Interviewer: What chemical problem does this site pose?

Designer: The target, an aldo/keto reductase from Alphaproteobacteria, presents a surface made largely of loops, where aromatic and other nonpolar side chains lie among acids and bases. A binder has to cover the greasy patches while leaving the charges with partners or water. The structures and binding outcomes here are all computational estimates, and none has been measured.

Interviewer: The target sequence is: MSIAYRRLRGTSLDVSVLCYGPMRLATTPSDPLLPVHERAMRAALDGGINFVHSSYEYGVRWLMNRVLSDHPARNDLHHVIKVPVPDWDDGAFDGRKYEMRIDEALKELCCEQIALVQWMWRIRPHDETHRLPLLARCIDGLRETHERLAQAGKVGELATFPYFPQSAAAAMMSSADFKCLIGYYNLLEVELSPVADMLEADGRSFLAIRPLYEGVLTDRYADHASVPHDHRLKAAKYAAAFEKRAALMKAFPEIAEQGLTKFALRFPLLSPNCASVIVGINTEEQVEQLLGMCSDVPPDPSLAGRVRAEAASLVNLT

The starting minibinder, 64 residues long, is: MDEEELEGNEEIAFDYLIEALYQKNGGKIDFLSRETQETISEFKILYRNNKFDSVRKLIRELEE

Computed backbone of the complex, before any changes:
Amino acid sequence: MSIAYRRLRGTSLDVSVLCYGPMRLATTPSDPLLPVHERAMRAALDGGINFVHSSYEYGVRWLMNRVLSDHPARNDLHHVIKVPVPDWDDGAFDGRKYEMRIDEALKELCCEQIALVQWMWRIRPHDETHRLPLLARCIDGLRETHERLAQAGKVGELATFPYFPQSAAAAMMSSADFKCLIGYYNLLEVELSPVADMLEADGRSFLAIRPLYEGVLTDRYADHASVPHDHRLKAAKYAAAFEKRAALMKAFPEIAEQGLTKFALRFPLLSPNCASVIVGINTEEQVEQLLGMCSDVPPDPSLAGRVRAEAASLVNLT
Amino acid sequence: MDEEELEGNEEIAFDYLIEALYQKNGGKIDFLSRETQETISEFKILYRNNKFDSVRKLIRELEE
Repeated sequence: MSIAYRRLRGTSLDVSVLCYGPMRLATTPSDPLLPVHERAMRAALDGGINFVHSSYEYGVRWLMNRVLSDHPARNDLHHVIKVPVPDWDDGAFDGRKYEMRIDEALKELCCEQIALVQWMWRIRPHDETHRLPLLARCIDGLRETHERLAQAGKVGELATFPYFPQSAAAAMMSSADFKCLIGYYNLLEVELSPVADMLEADGRSFLAIRPLYEGVLTDRYADHASVPHDHRLKAAKYAAAFEKRAALMKAFPEIAEQGLTKFALRFPLLSPNCASVIVGINTEEQVEQLLGMCSDVPPDPSLAGRVRAEAASLVNLT
Repeated sequence: MDEEELEGNEEIAFDYLIEALYQKNGGKIDFLSRETQETISEFKILYRNNKFDSVRKLIRELEE
């Protein structure tokens, strides 16, 4: 079976419903998991994933380059890249730095066009009181620079990742400059839902990140108590997440019937305007498993609406 | 740095690492340098093996 594809709305891009997230891949050749990680990326591409997310910050572009330089599908891939400009200094938008990051990525990823640019920023503070003023200061430079690079054939579409809160996401997406929203959306975090509905109404897609909520939304552990003592999910902050998970599984028996991992991975795709789910996949076995879960993912807006409503009625995790 | 937040969320922990590298280097990082790549690799290996005290130590040393 092959993975399902969806059109990124308002564009010519047909993307796999899984987007490969490489953040955890080996950064140096001395990493003992290098061979495992290289096989995982190759298996994802061989399995039909054509949508790949990356950042220059992840330290993985050298390994991605190794895989892509001789992969027969490399020219059929659609790359999504993070471009945090302005970055960690307190300056304004810098179009030359934006362009430098694009040119760098084209070389590193063995491609002639970046299909989707995830615009974001690193200027502190990241709180809501600074986000909209920052957008107002950056948007003219961003639009001008991106349009010039698009005319040069170097970039396709513009997306954004507006951080918290979701009201900032709604405000940012009121601009037609952004063809796509990238944001947190999963069984435990449904705050994006009103923005997703706004985008559905105006013919735009979103991409969901963190579909498995850092591993809480998987079949690996029966509850928080069963998580091993030294595992990161044992941290106290995950107790509420496991509690919310349990409540949702009680309200929707089909979650257990389908399997929690499968249901959670596919949940964002119940919304017809979710084009893809960005997920980290670190082993060939995981690639085969997740591909099998996503070979046929029909939208189901009625089920999406019922699950969202139940999840929204439960305690927020933030 | 929120130490509980660091242990529980690898993405957040990674962002703290990169912020510490930025501050240590005067607001500029050479992501292609051997030193930077080895630091990121050390973070990933430690985090993967649930060595959270070592991750916290790594980040604190960069902040100094």

What happens with I45N, in the binder's third helix?

Designer: It gives a predicted loss. I45 rests against the target's D31, whereas asparagine finds no lasting partner. Binder S41 also loses its packing against target T28, and binder Y47 against target R232. Isoleucine's nonpolar bulk may help seat this helix. The starting design remains the incumbent, the best so far.

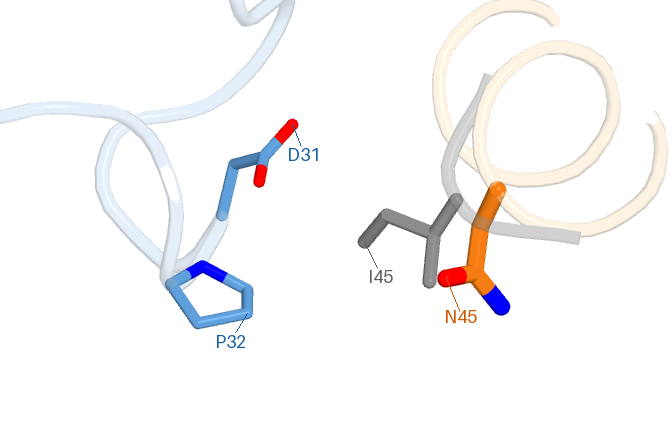
I45N beside target D31 and P32, with the old side chain gray, the new one orange and target residues blue. The close-ups each come from a single predicted structure, whose polar contacts are dashed; the text follows the consensus of the predictions, so the two can differ.

Interviewer: And E10W, in the second helix?

Designer: Predicted binding is about the same, so E10 stays. Glutamate lies against target M23 and R24 and forms a salt bridge with the arginine. Tryptophan touches both but gives up the bridge, and binder Y47 again leaves target R232. The broad ring may make up for the missing charge pair.

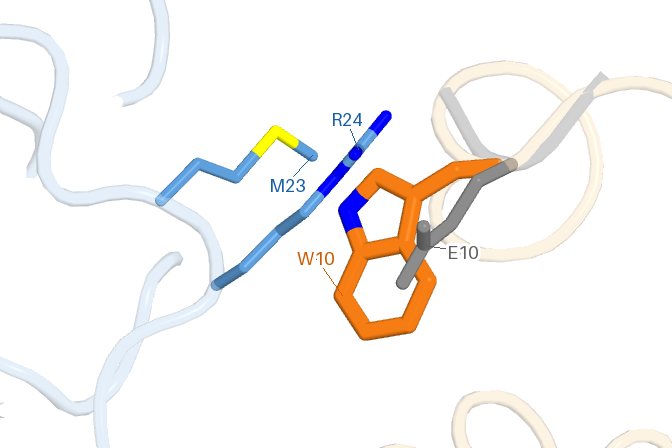
E10W with target M23 and R24.

Interviewer: What about E4A, in the first helix?

Designer: The prediction hardly moves. E4 only grazes target A236 and K237, and alanine makes no steady contact, so there seems little to lose. The incumbent stands.

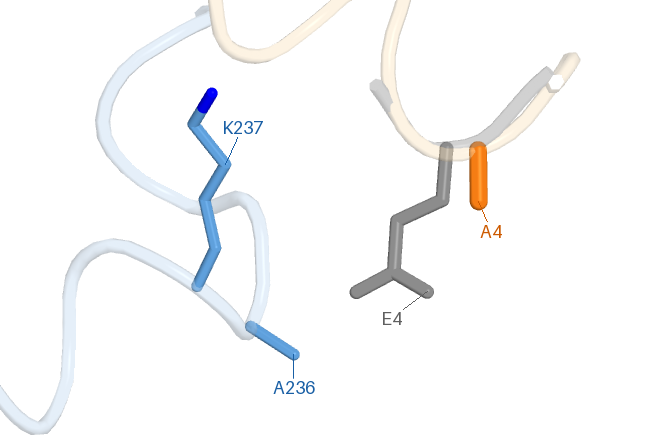
E4A near target A236 and K237.

Interviewer: How does Y22M, in the second helix, fare?

Designer: That variant is a predicted loss and is dropped. Y22 leans on target W88. Methionine keeps that contact and reaches target D89, while binder Y47 parts from target R232. A flexible chain may cover tryptophan less well than a flat, rigid ring does, even when it touches another neighbor.

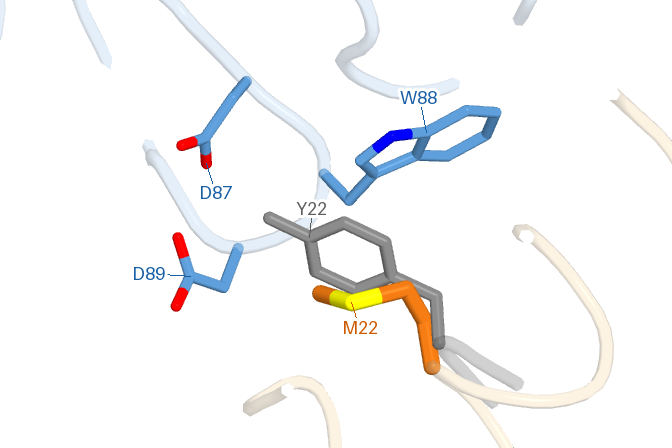
Y22M with target D87, W88 and D89.

Interviewer: What does L32N do, in the loop between the second and third helices?

Designer: It brings a predicted gain and becomes the incumbent. Leucine skims target E108, and asparagine skims target E104 and E108, so the contacts don't explain the result. Possibly a polar side chain is more comfortable at this acidic edge. The contact between binder Y47 and target R232 disappears here too, which makes it a poor explanation for the earlier losses.

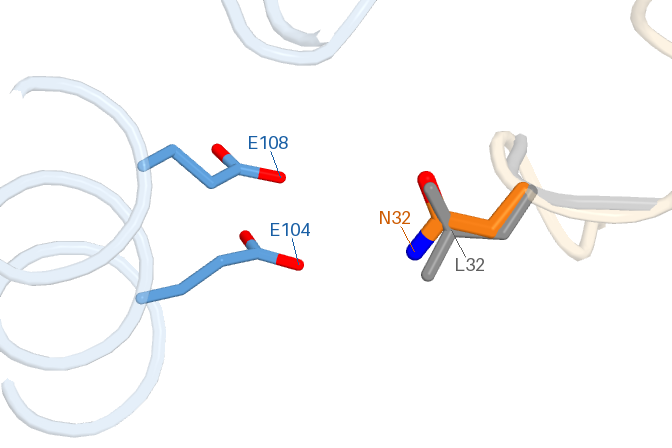
L32N near target E104 and E108.

Interviewer: With N32 carried forward, what comes of E4Q?

Designer: There is no appreciable predicted change. In this incumbent, E4 does rest against target K237, and glutamine lets go of it. Together with the alanine variant, that suggests this first-helix charge contributes little. The mutation isn't kept.

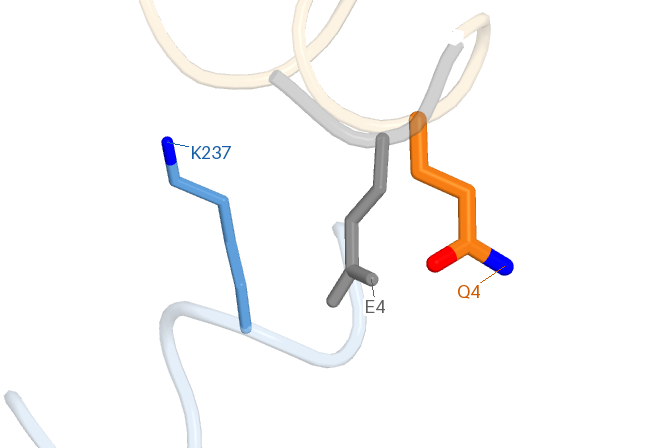
E4Q beside target K237.

Interviewer: And E19L, in the second helix?

Designer: It comes out level in the predictions, and E19 stays. Glutamate contacts target W88 and forms a salt bridge with target R124, and leucine retains only the W88 contact. Elsewhere, binder E5 gains a hydrogen bond to target H126, while binder Y16 and Y22 meet target P125 and D87, respectively. These additions may offset the lost bridge.

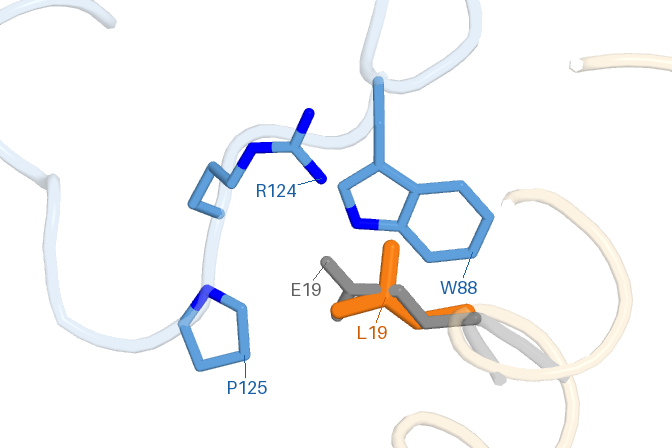
E19L with target W88, R124 and P125.

Interviewer: What about E38S, in the third helix?

Designer: Neither a gain nor a loss is predicted. Glutamate and serine both just brush target T28, so length and charge appear to matter little at this margin. The incumbent is unchanged.

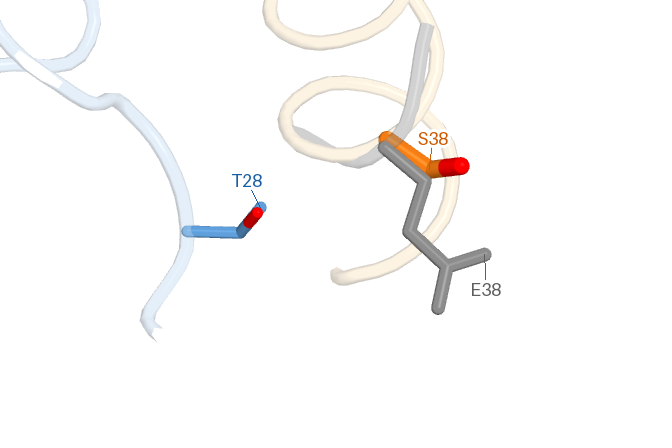
E38S near target T28.

Interviewer: How does K28R do, in the loop after the second helix?

Designer: Modelled binding holds steady, and K28 remains. Lysine has only a glancing contact with target D89, and arginine has no stable one. A nearby opposite charge doesn't guarantee a salt bridge.

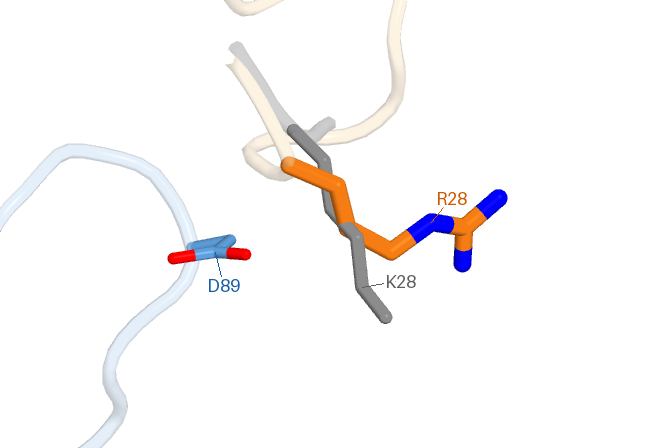
K28R near target D89.

Interviewer: And G27R, next door in that loop?

Designer: It is a predicted tie, so it isn't adopted. Glycine scarcely reaches target D89, whereas arginine lies against it and hydrogen bonds to its backbone. Binder I18 also gains contact with target E57, and binder Y22 touches and hydrogen bonds to target D87. The added contacts don't account for a tie, though ordering a long side chain or losing glycine's backbone freedom could cancel their benefit.

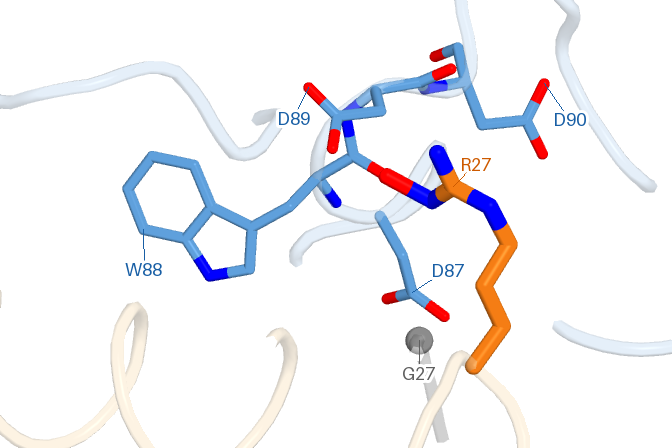
G27R with target D87, W88, D89 and D90.

Interviewer: What follows from F31Y, in the same loop?

Designer: A predicted gain follows, making this variant the incumbent. Phenylalanine sits against target Y56 and E57. Tyrosine preserves those contacts and extends to target R101, while binder Y22 picks up target D87. The hydroxyl plausibly suits the charged surroundings while the ring keeps its place, although no new hydrogen bond is evident.

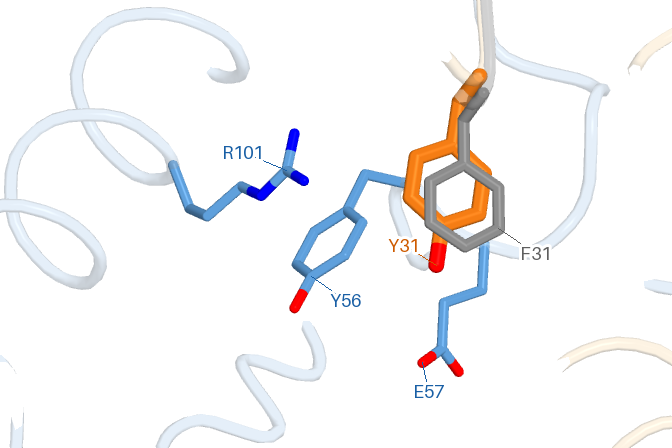
F31Y with target Y56, E57 and R101.

Interviewer: With Y31 and N32 in the binder, what about E10Y?

Designer: Predicted binding is essentially unaltered, and E10 is retained. Tyrosine keeps the contacts with target M23 and R24 but loses the salt bridge, while binder F14 gains contact with M23. As with tryptophan, aromatic surface seems a fair trade for the charge.

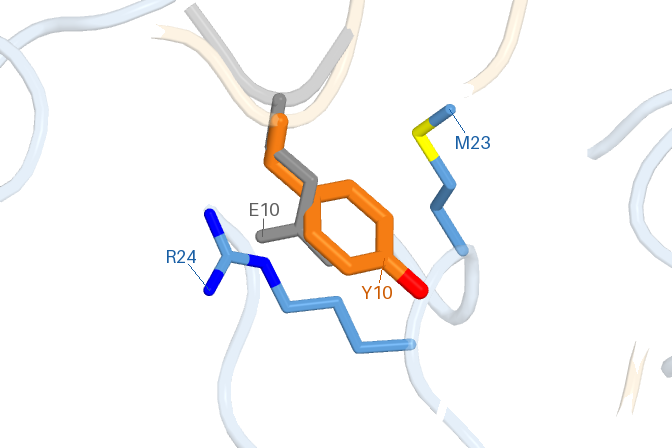
E10Y beside target M23 and R24.

Interviewer: How does Y22S turn out?

Designer: The result is a predicted loss, so Y22 stays. In the incumbent it spans target D87, W88 and D89, but serine reaches only W88. An unfavorable approach between binder D15 and target E57 goes away, evidently without compensating. Since methionine also falls short, the ring probably supplies something that neither a hydroxyl nor a flexible nonpolar chain replaces.

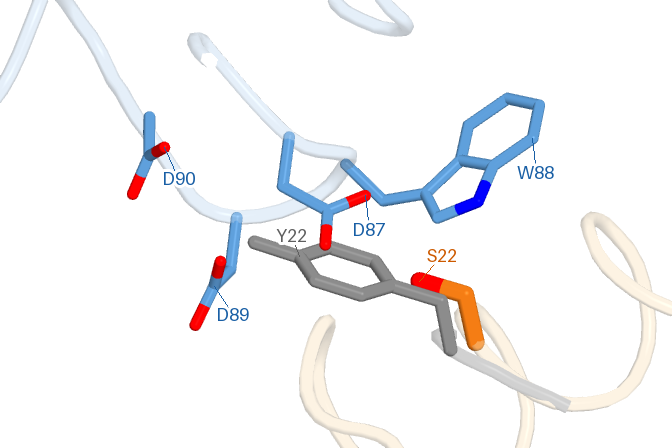
Y22S with target D87, W88, D89 and D90.

Interviewer: And E10P?

Designer: The predicted loss is large, and the incumbent stands. Proline still touches target R24 but loses the salt bridge to it and the contact with target M23. Farther along, binder E19 loses its bridge to target R124, and binder Y22 trades contact with target D87 for a hydrogen bond to the backbone of target W88. Binder D15 also moves clear of target E57. Both aromatic variants give up the R24 bridge without a predicted penalty, so that alone is an unlikely cause. Proline restricts the backbone and lacks an amide hydrogen, so it may shift how the second helix sits.

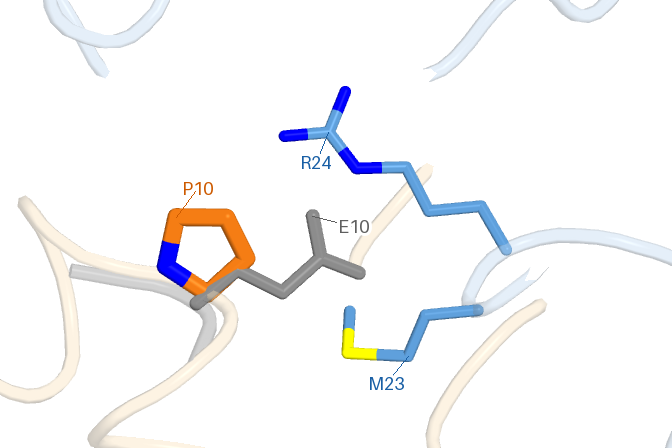
E10P with target M23 and R24.

Interviewer: Which design is best overall?

Designer: The one carrying L32N/F31Y, a predicted gain over the start, with a confidently modelled interface. Its sequence is: MDEEELEGNEEIAFDYLIEALYQKNGGKIDYNSRETQETISEFKILYRNNKFDSVRKLIRELEE

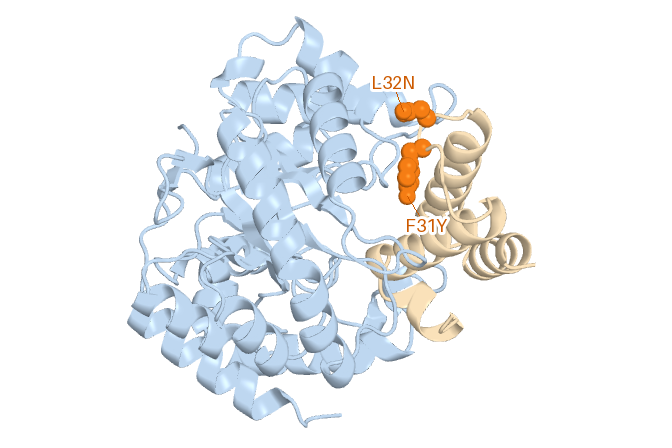
The whole final complex, with the target pale blue, the binder pale orange and the L32N/F31Y side chains as orange spheres.

Interviewer: What does this target want from a binder?

Designer: The predictions favor tyrosine at binder position 22, against target W88 and its acidic neighbors, and at position 31, against target Y56, E57 and R101. They prefer asparagine to leucine at binder position 32, and isoleucine to asparagine at 45. Binder position 10 accepts glutamate or a large aromatic against target M23 and R24.

Other modelled contacts are untested by mutation. Binder F14 and I18 supply nonpolar surface around target E57, Y58 and W88. Binder D15 and R48 form salt bridges with target R122 and D31, respectively, and binder K44 hydrogen bonds to the target backbone at M23, L25 and Y58.

The substitutions at binder positions 4, 19, 27, 28 and 38 offer no predicted advantage, even where they add contacts. Above all, the predictions favor avoiding proline at position 10, along with keeping the ring at 22 and the nonpolar bulk at 45.